User: What surface does this nanobody cover on archaeal translation initiation factor 2 subunit beta?

Target: MDDSRYEMLLQRLYSKIPARSEKGAFRLEIPQPDVVWSGNRTILRNFDDYPKILRRDPEKLLLFLAKEIGTSANIVNEKAFFVGKWESTIFHSLLQKYIKEYVVCPVCNSPDTRVEKVKRLVFLTCEACGARSPIKGKFV

Starting binder: QLQLVESGGGLVQAGGSLRLSCTASGSFEIMGWFRQGPGKEREFVAYIFIWSGATYYADSVKGRFTISRDNAKNTLYLQMNSLKSEDTAVYYCAAMSRSIPGGKVWGKGTRVTVSS

Modelled complex:
């Protein structure tokens, strides 16, 4: 995905952020999962948008989705393919869990974070508040 | 072969509680509850992911409803507390599997009516 398309996605996300700042809440809206079925497989056609928006490793995100469902998956041409017929609501729910557990800063709730790996330890570094929080590294 | 049998629906006063059960045969990756209120489309209530045990809830029921599963009995539960009139619906059990040709199997539904 090119940089201009990424910036358009960011602008749409920021337009969804609530104006109320007293809670300090950031609300990251993700694109609706674009799901089609082909035989006994599910194609998440816009899969590539999610690791780009979240600034996360696409293969680690795929591993999370596949393990949570209990199925096999792979990436082909920026699309994710899953064994079985899974509806878009399942992917939306799992992506929200991923965001809450691996993307959102536990101190200020900003989704503007990055992953730092130091030896065997993994940290979530918040770009909004500067907090550095340990996380499990299996899916990042 | 794949069968879902719901039970536990009924009439209950607002603020009351009800526990729905769904007995399932076969092996599934995800089980869940959906509901359809009068004149409304069927909507998601809760999922449970069998492998991880993770649970997910619609915002409208979060904190009031609890989904759980008894693996030994192959039975899915929905504990519904602090019931409101807007919870009135037919509740459907669903099971989802990578090996089901349609992807999902529905139960017949059980009616829950919450009176004020």
């Amino acid at each position: 995905m090119d940089d201009s398309r990424y910036e358009m996605l960011l602008q749409r996300l920021y337009s969804k952020i609530p104006a109320r700042s007293e809670k300090g809440a950031f609300r990251l809206e993700i694109p609706q999962p674009d799901v089609v079925w082909s035989g006994n497989r599910t194609i998440l056609r816009n899969f590539d948008d999610y690791p780009k928006i979240l600034r996360r490793d696409p293969e680690k995100l795929l591993l999370f989705l596949a393990k949570e469902i209990g199925t096999s998956a792979n990436i082909v041409n920026e699309k994710a393919f899953f064994v079985g017929k899974w509806e878009s609501t399942i992917f939306h729910s799992l992506l929200q869990k991923y965001i809450k557990e691996y993307v959102v800063c536990p101190v200020c709730n900003s989704p503007d974070t990055r992953v730092e790996k130091v030896k065997r330890l993994v940290f979530l570094t918040c770009e909004a508040c500067g907090a550095r929080s340990p996380i499990k590294g299996k899916f990042v | 072969q794949l069968q879902l049998v719901e039970s536990g629906g009924g009439l209950v006063q607002a603020g009351g509680s009800l526990r729905l059960s769904c007995t399932a045969s076969g092996s599934f990756e995800i089980m869940g509850w959906f509901r359809q209120g009068p004149g409304k489309e069927r909507e998601f209530v809760a999922y449970i992911f069998i492998w991880s045990g993770a649970t997910y809830y619609a915002d409208s029921v979060k904190g009031r409803f609890t989904i759980s599963r008894d693996n030994a009995k192959n039975t899915l539960y929905l504990q519904m507390n602090s019931l409101k009139s807007e919870d009135t619906a037919v509740y459907y059990c669903a099971a989802m599997s990578r090996s089901i040709p349609g992807g999902k199997v529905w139960g017949k539904g059980t009616r829950v009516t919450v009176s004020s």

Advisor: It covers target helix residues E68, I69, T89, I90, S93, L94 and K97, the strand residue V83, and loop residues including N40, G70 and K85 through E87. Numbering is sequential along each chain, with no antibody scheme. All structures and binding outcomes here are computed, not measured.

User: Does the binder mutant F49->L show enhanced affinity over the start?

Advisor: No, predicted affinity is diminished. F49 lies against target I69, I90 and L94, while the mutant has no reliable pose. Leucine may underfill this hydrophobic patch. The start remains the incumbent, the best design so far, on which each mutant is built.

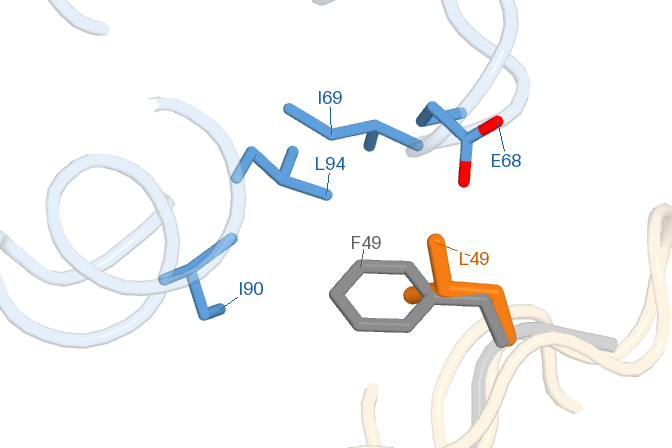
F49->L is overlaid on the earlier pose, with the old side chain gray, the new one orange, and target E68, I69, I90 and L94 blue. The close-ups each come from a single predicted structure, whose polar contacts are dashed; the description keeps to bonds found in a majority of the models.

User: Verdict on F49->W?

Advisor: Detrimental in the prediction, again without a dependable placement. Tryptophan is aromatic but bulkier, so together with leucine it suggests a site sized for phenylalanine.

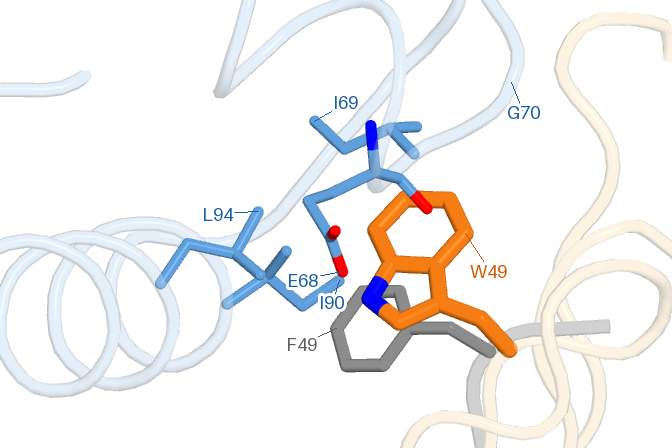
F49->W is overlaid on the earlier pose beside target I69, I90 and L94.

User: Is G103->W an improvement over the incumbent?

Advisor: No, it is a predicted step backward. G103 only grazes target K85, and the mutant's placement is uncertain. The loop may need glycine's flexibility or lack room for a ring.

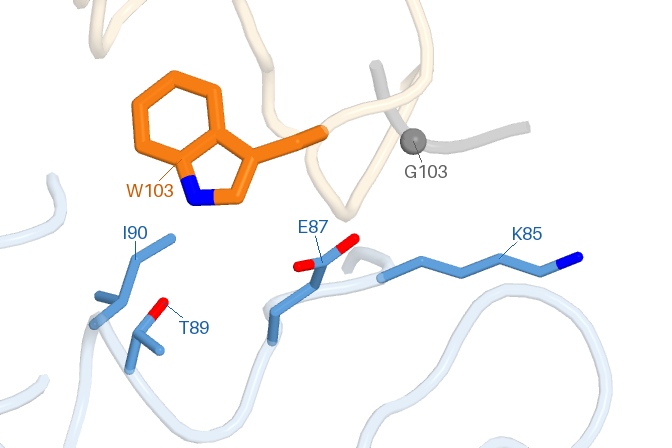
G103->W is overlaid on the earlier pose near target K85, E87, T89 and I90.

User: Is G102->S an improvement or a regression?

Advisor: A predicted improvement, making it the incumbent. Both residues merely brush target K85, and binder F49 loses its packing against target I69, so the contacts do not explain the gain.

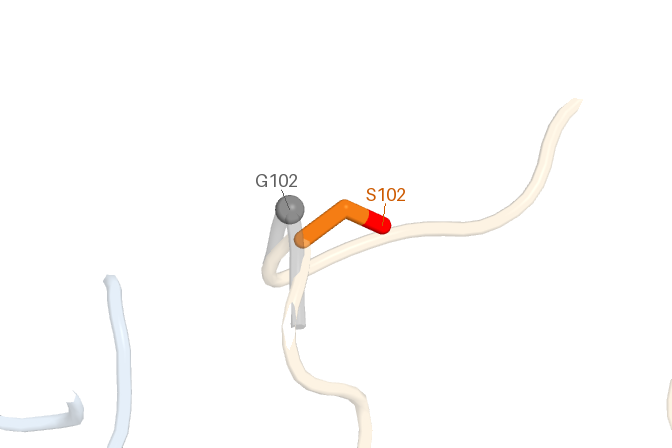
G102->S appears with no target residue close enough to draw.

User: What happens to binding with R98->P?

Advisor: It is predicted to deteriorate sharply. R98 rests against target T71, V83 and W86 and makes a backbone hydrogen bond to target N40. The mutant has no trustworthy pose, leaving the cause unclear.

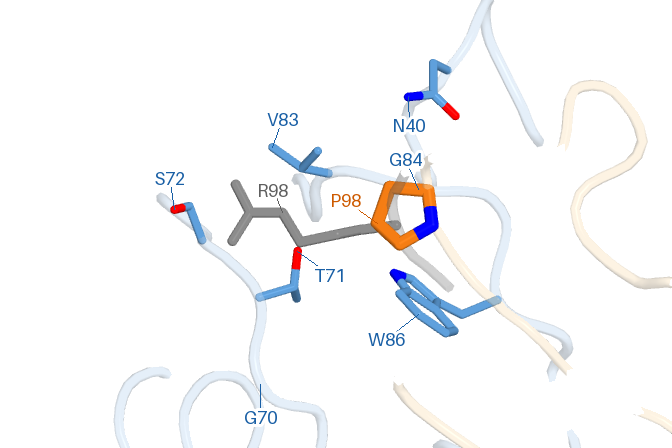
R98->P is shown with target N40, T71, V83 and W86.

User: Does W51->R + R98->P hold the target more tightly?

Advisor: Seemingly not; its modelled grip stays similar, and the incumbent stands. W51 leans on target K67, whereas R51 only skims K67 and G70. P98 keeps the target N40 bond and V83 and W86 contacts but loses T71, while binder M96 picks up packing against target W86. Since proline alone fares so poorly, W51->R appears to compensate, though the contacts do not show how.

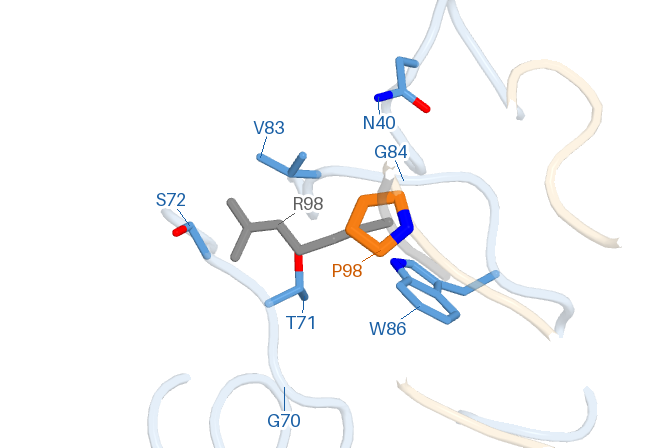
The pair's R98->P is shown with target N40, T71, V83 and W86.

User: Does R98->V enhance affinity?

Advisor: No, computed affinity is greatly diminished, with no reliable pose to preserve arginine's contacts. Shortness alone seems an insufficient reason, since proline is tolerated alongside R51. Valine's branching might disfavor the loop's shape.

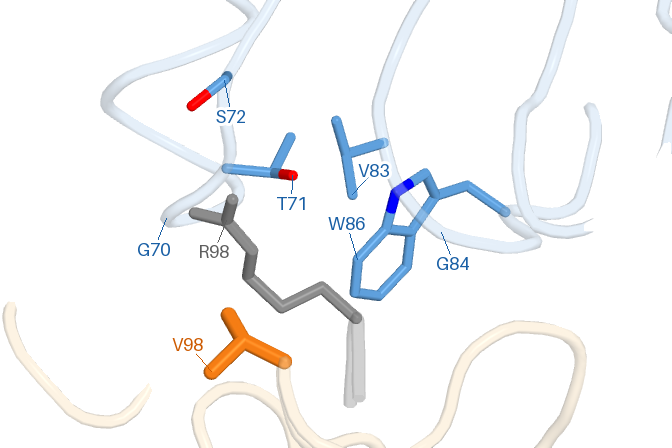
R98->V is overlaid on the earlier pose beside target T71, V83 and W86.

User: Verdict on F49->R?

Advisor: Strongly detrimental, as modelled. The incumbent's ring covers target I90 and L94, whereas the mutant cannot be placed with confidence. Burying a charge against those nonpolar side chains is probably costly.

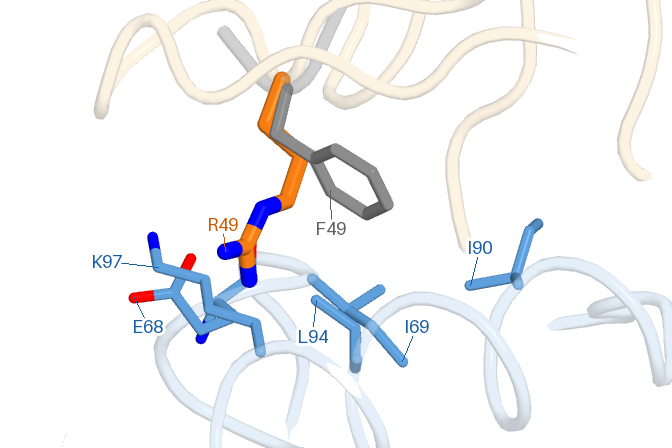
F49->R is overlaid on the earlier pose near target I69, I90 and L94.

User: Is Y56->R + P101->S an improvement?

Advisor: No, it is a large predicted step backward, with an uncertain pose. Y56 lies along target S93, L94 and K97, and P101 makes a backbone hydrogen bond to target K85. Arginine might repel K97 and serine might loosen the loop, but their effects cannot be separated.

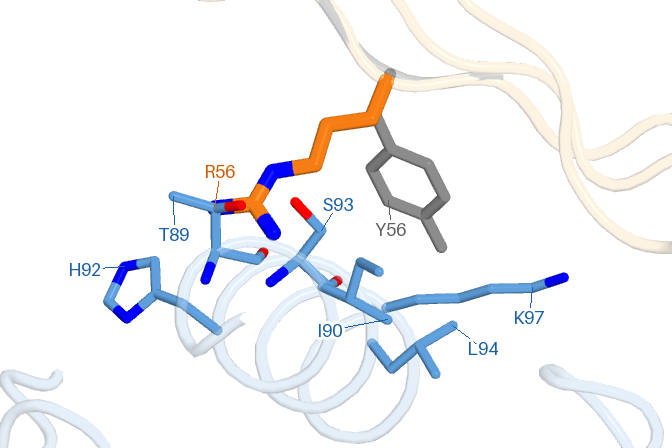
Y56->R is overlaid on the earlier pose beside target S93, L94 and K97.

User: Is E29->N + R98->P an improvement or a regression?

Advisor: A large predicted improvement, and the pair becomes the incumbent. E29 simply rests against target I69, G70 and W86; N29 keeps the W86 contact and hydrogen-bonds to the backbone of the other two. P98 retains target N40, V83 and W86 but gives up T71. Comparison with R98->P alone credits asparagine in this background, plausibly because its neutral amide can donate hydrogen bonds that glutamate cannot. Whether proline itself helps is unknown.

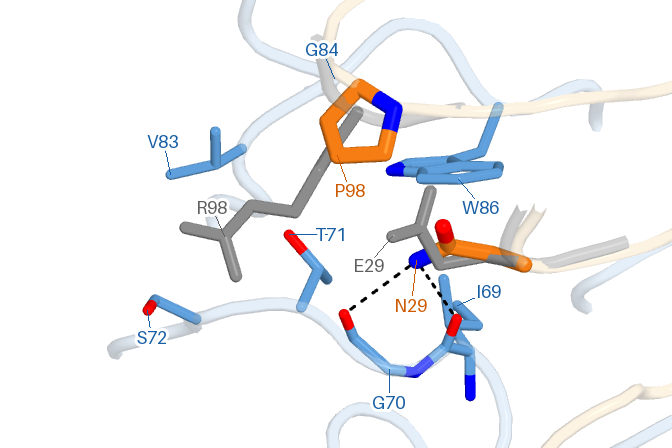
E29->N + R98->P is shown with target I69, G70, V83 and W86.

User: What happens to binding with W51->A?

Advisor: It is expected to improve, and this mutant is the new incumbent. W51 by now only brushes target K67 and G70, and alanine similarly grazes K67 and E68. Shedding a bulky, little-used ring may help the loop settle, though no new bond explains the gain.

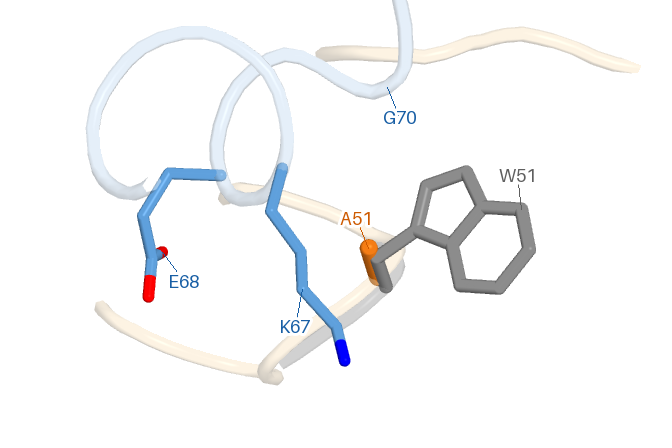
W51->A is shown with target K67, E68 and G70.

User: Does Y47->I hold on more tightly?

Advisor: Seemingly not; its predicted grip loosens. Tyrosine hydrogen-bonds to target T89 and packs against T89 and I90, while isoleucine scarcely reaches I90 and S93. Binder Y56 gains a bond to the target S93 backbone and binder M96 meets target I90, apparently too little to replace the ring and hydroxyl.

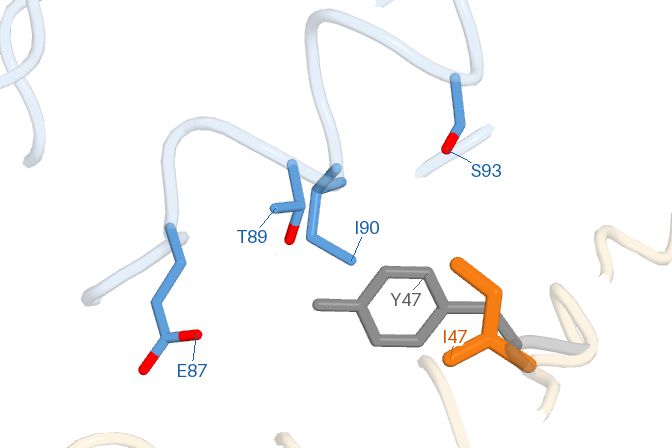
Y47->I is shown with target E87, T89, I90 and S93.

User: Does A51->R show enhanced affinity?

Advisor: No, predicted affinity is comparable, so alanine stays. Arginine packs against target K67, which alanine hardly reaches, but brings two positive charges together. Binder M96 also loses target W86. These effects may cancel.

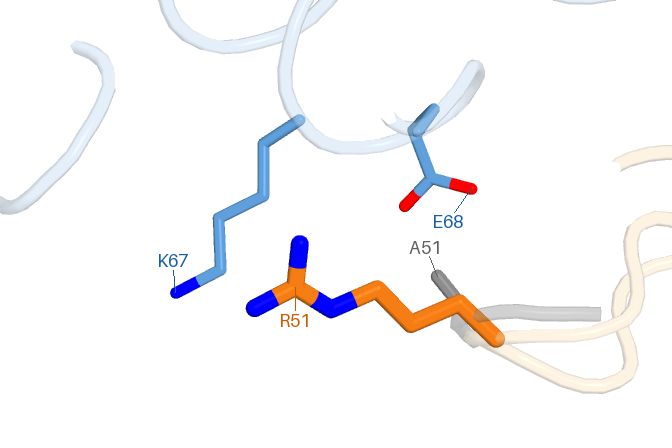
A51->R is shown with target K67 and E68.

User: Verdict on I30->F + S52->D?

Advisor: Severely detrimental in the prediction, with no dependable pose. I30 nestles against target W86 and I90, and S52 hydrogen-bonds to target E68. Phenylalanine could crowd the first site and aspartate could repel E68; either or both may be responsible.

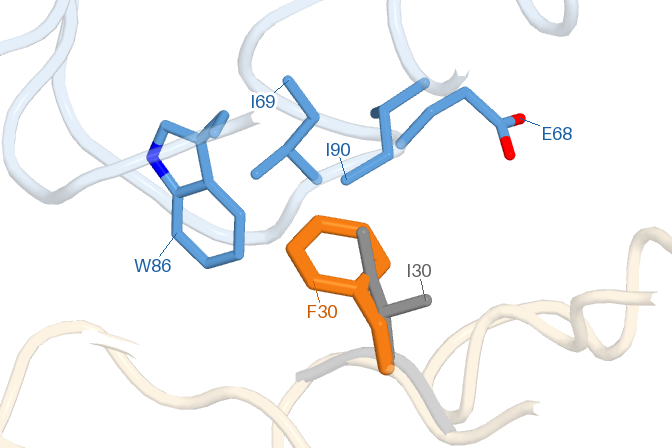
I30->F is overlaid on the earlier pose near target I69, W86 and I90.

User: Is I30->V an improvement?

Advisor: No, it is computed to be on par, so isoleucine stays. Valine keeps target I90 but loses W86, while binder Y56 gains contact with target Q96. A slightly smaller aliphatic group seems tolerable.

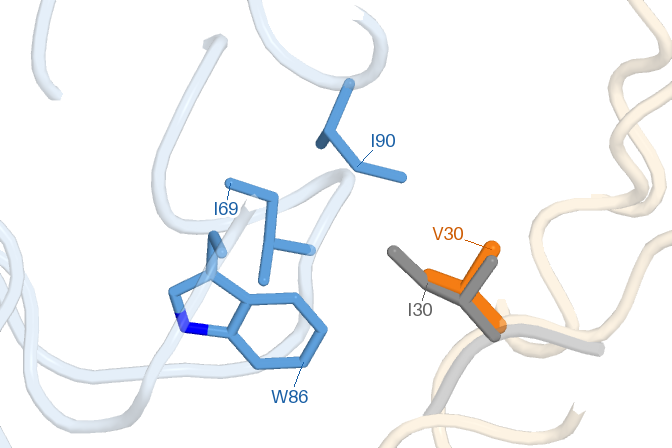
I30->V is shown with target I69, W86 and I90.

User: Is K104->N an improvement or a regression?

Advisor: A predicted regression. The salt bridge to target E87 becomes a hydrogen bond, suggesting that the positive charge contributes more than a neutral polar contact.

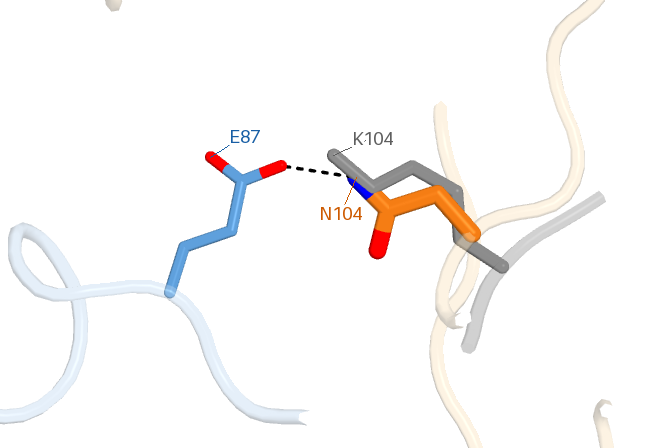
K104->N is shown with target E87.

User: What happens to binding with N29->L + G103->E?

Advisor: It is expected to deteriorate greatly, and no convincing pose emerges. Leucine cannot form asparagine's side-chain bonds to the target I69 and G70 backbone. Glutamate adds bulk and charge where glycine skims target K85. Neither substitution can be blamed separately.

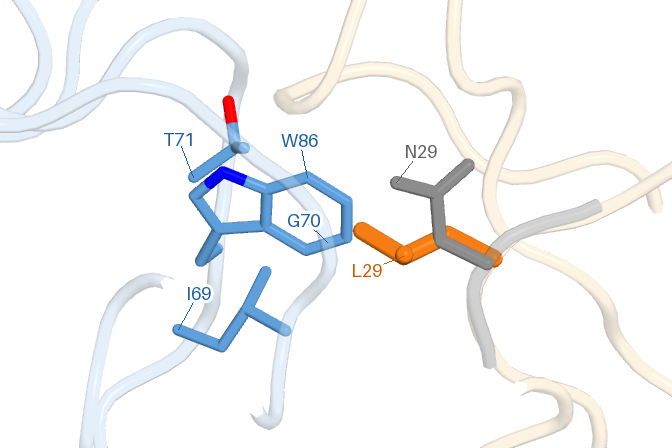
N29->L is overlaid on the earlier pose beside target I69, G70, T71 and W86.

User: Does S97->I hold the target more tightly?

Advisor: Seemingly not; its modelled grip loosens greatly. Both side chains make only glancing contact with target W86, and binder M96 gains packing against target I90, so the contacts leave this loss unexplained.

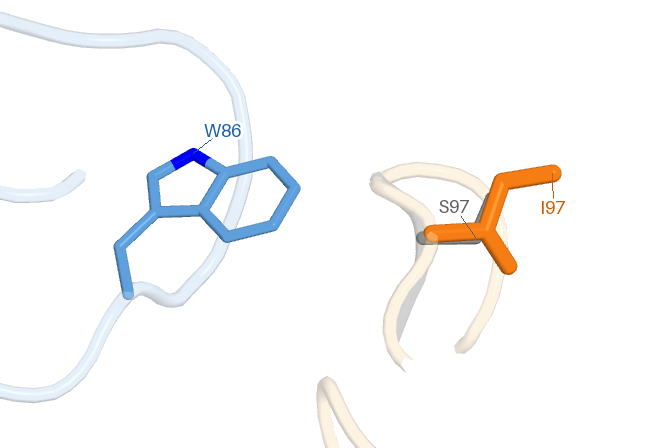
S97->I is shown with target W86.

User: Which design ranks best overall?

Advisor: The incumbent carrying E29->N + W51->A + R98->P + G102->S. It is predicted to bind far better than the start, with moderate confidence in its interface.

Final binder: QLQLVESGGGLVQAGGSLRLSCTASGSFNIMGWFRQGPGKEREFVAYIFIASGATYYADSVKGRFTISRDNAKNTLYLQMNSLKSEDTAVYYCAAMSPSIPSGKVWGKGTRVTVSS

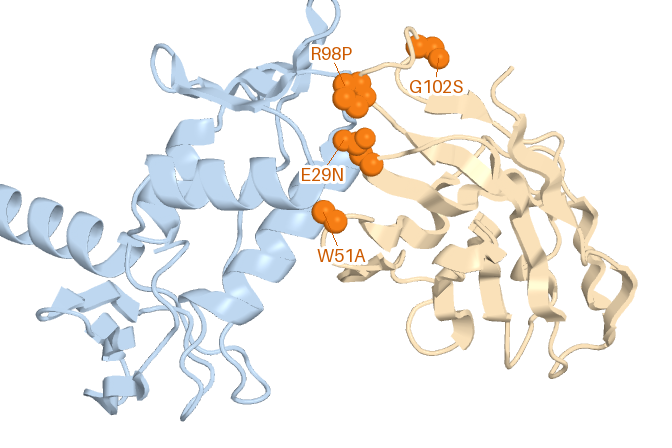
The final complex shows the target in pale blue and the binder in pale orange, with side chains that differ from the start as orange spheres.

User: What does this target want from a binder?

Advisor: The predictions favor closely fitted nonpolar cover over target V83, W86, I90 and L94. The binder supplies it through phenylalanine at 49, isoleucine or valine at 30, M96, and P98 when paired with N29.

Around that patch, they favor matched polar partners: binder N29 for the target I69 and G70 backbone, Y47 for target T89, S52 for target E68, and positively charged K104 for target E87. Binder P98 and P101 add backbone hydrogen bonds to target N40 and K85, while binder A54 and Y56 rest against target K97 and S93. Alanine suffices at binder position 51, and serine is preferred to glycine at 102.

They disfavor resizing or charging binder F49, removing the ring and hydroxyl of Y47, neutralizing K104, adding bulk at S97 or G103, and replacing R98 with proline or valine alone. Position 98 especially needs judging together with the substitutions that accompany it.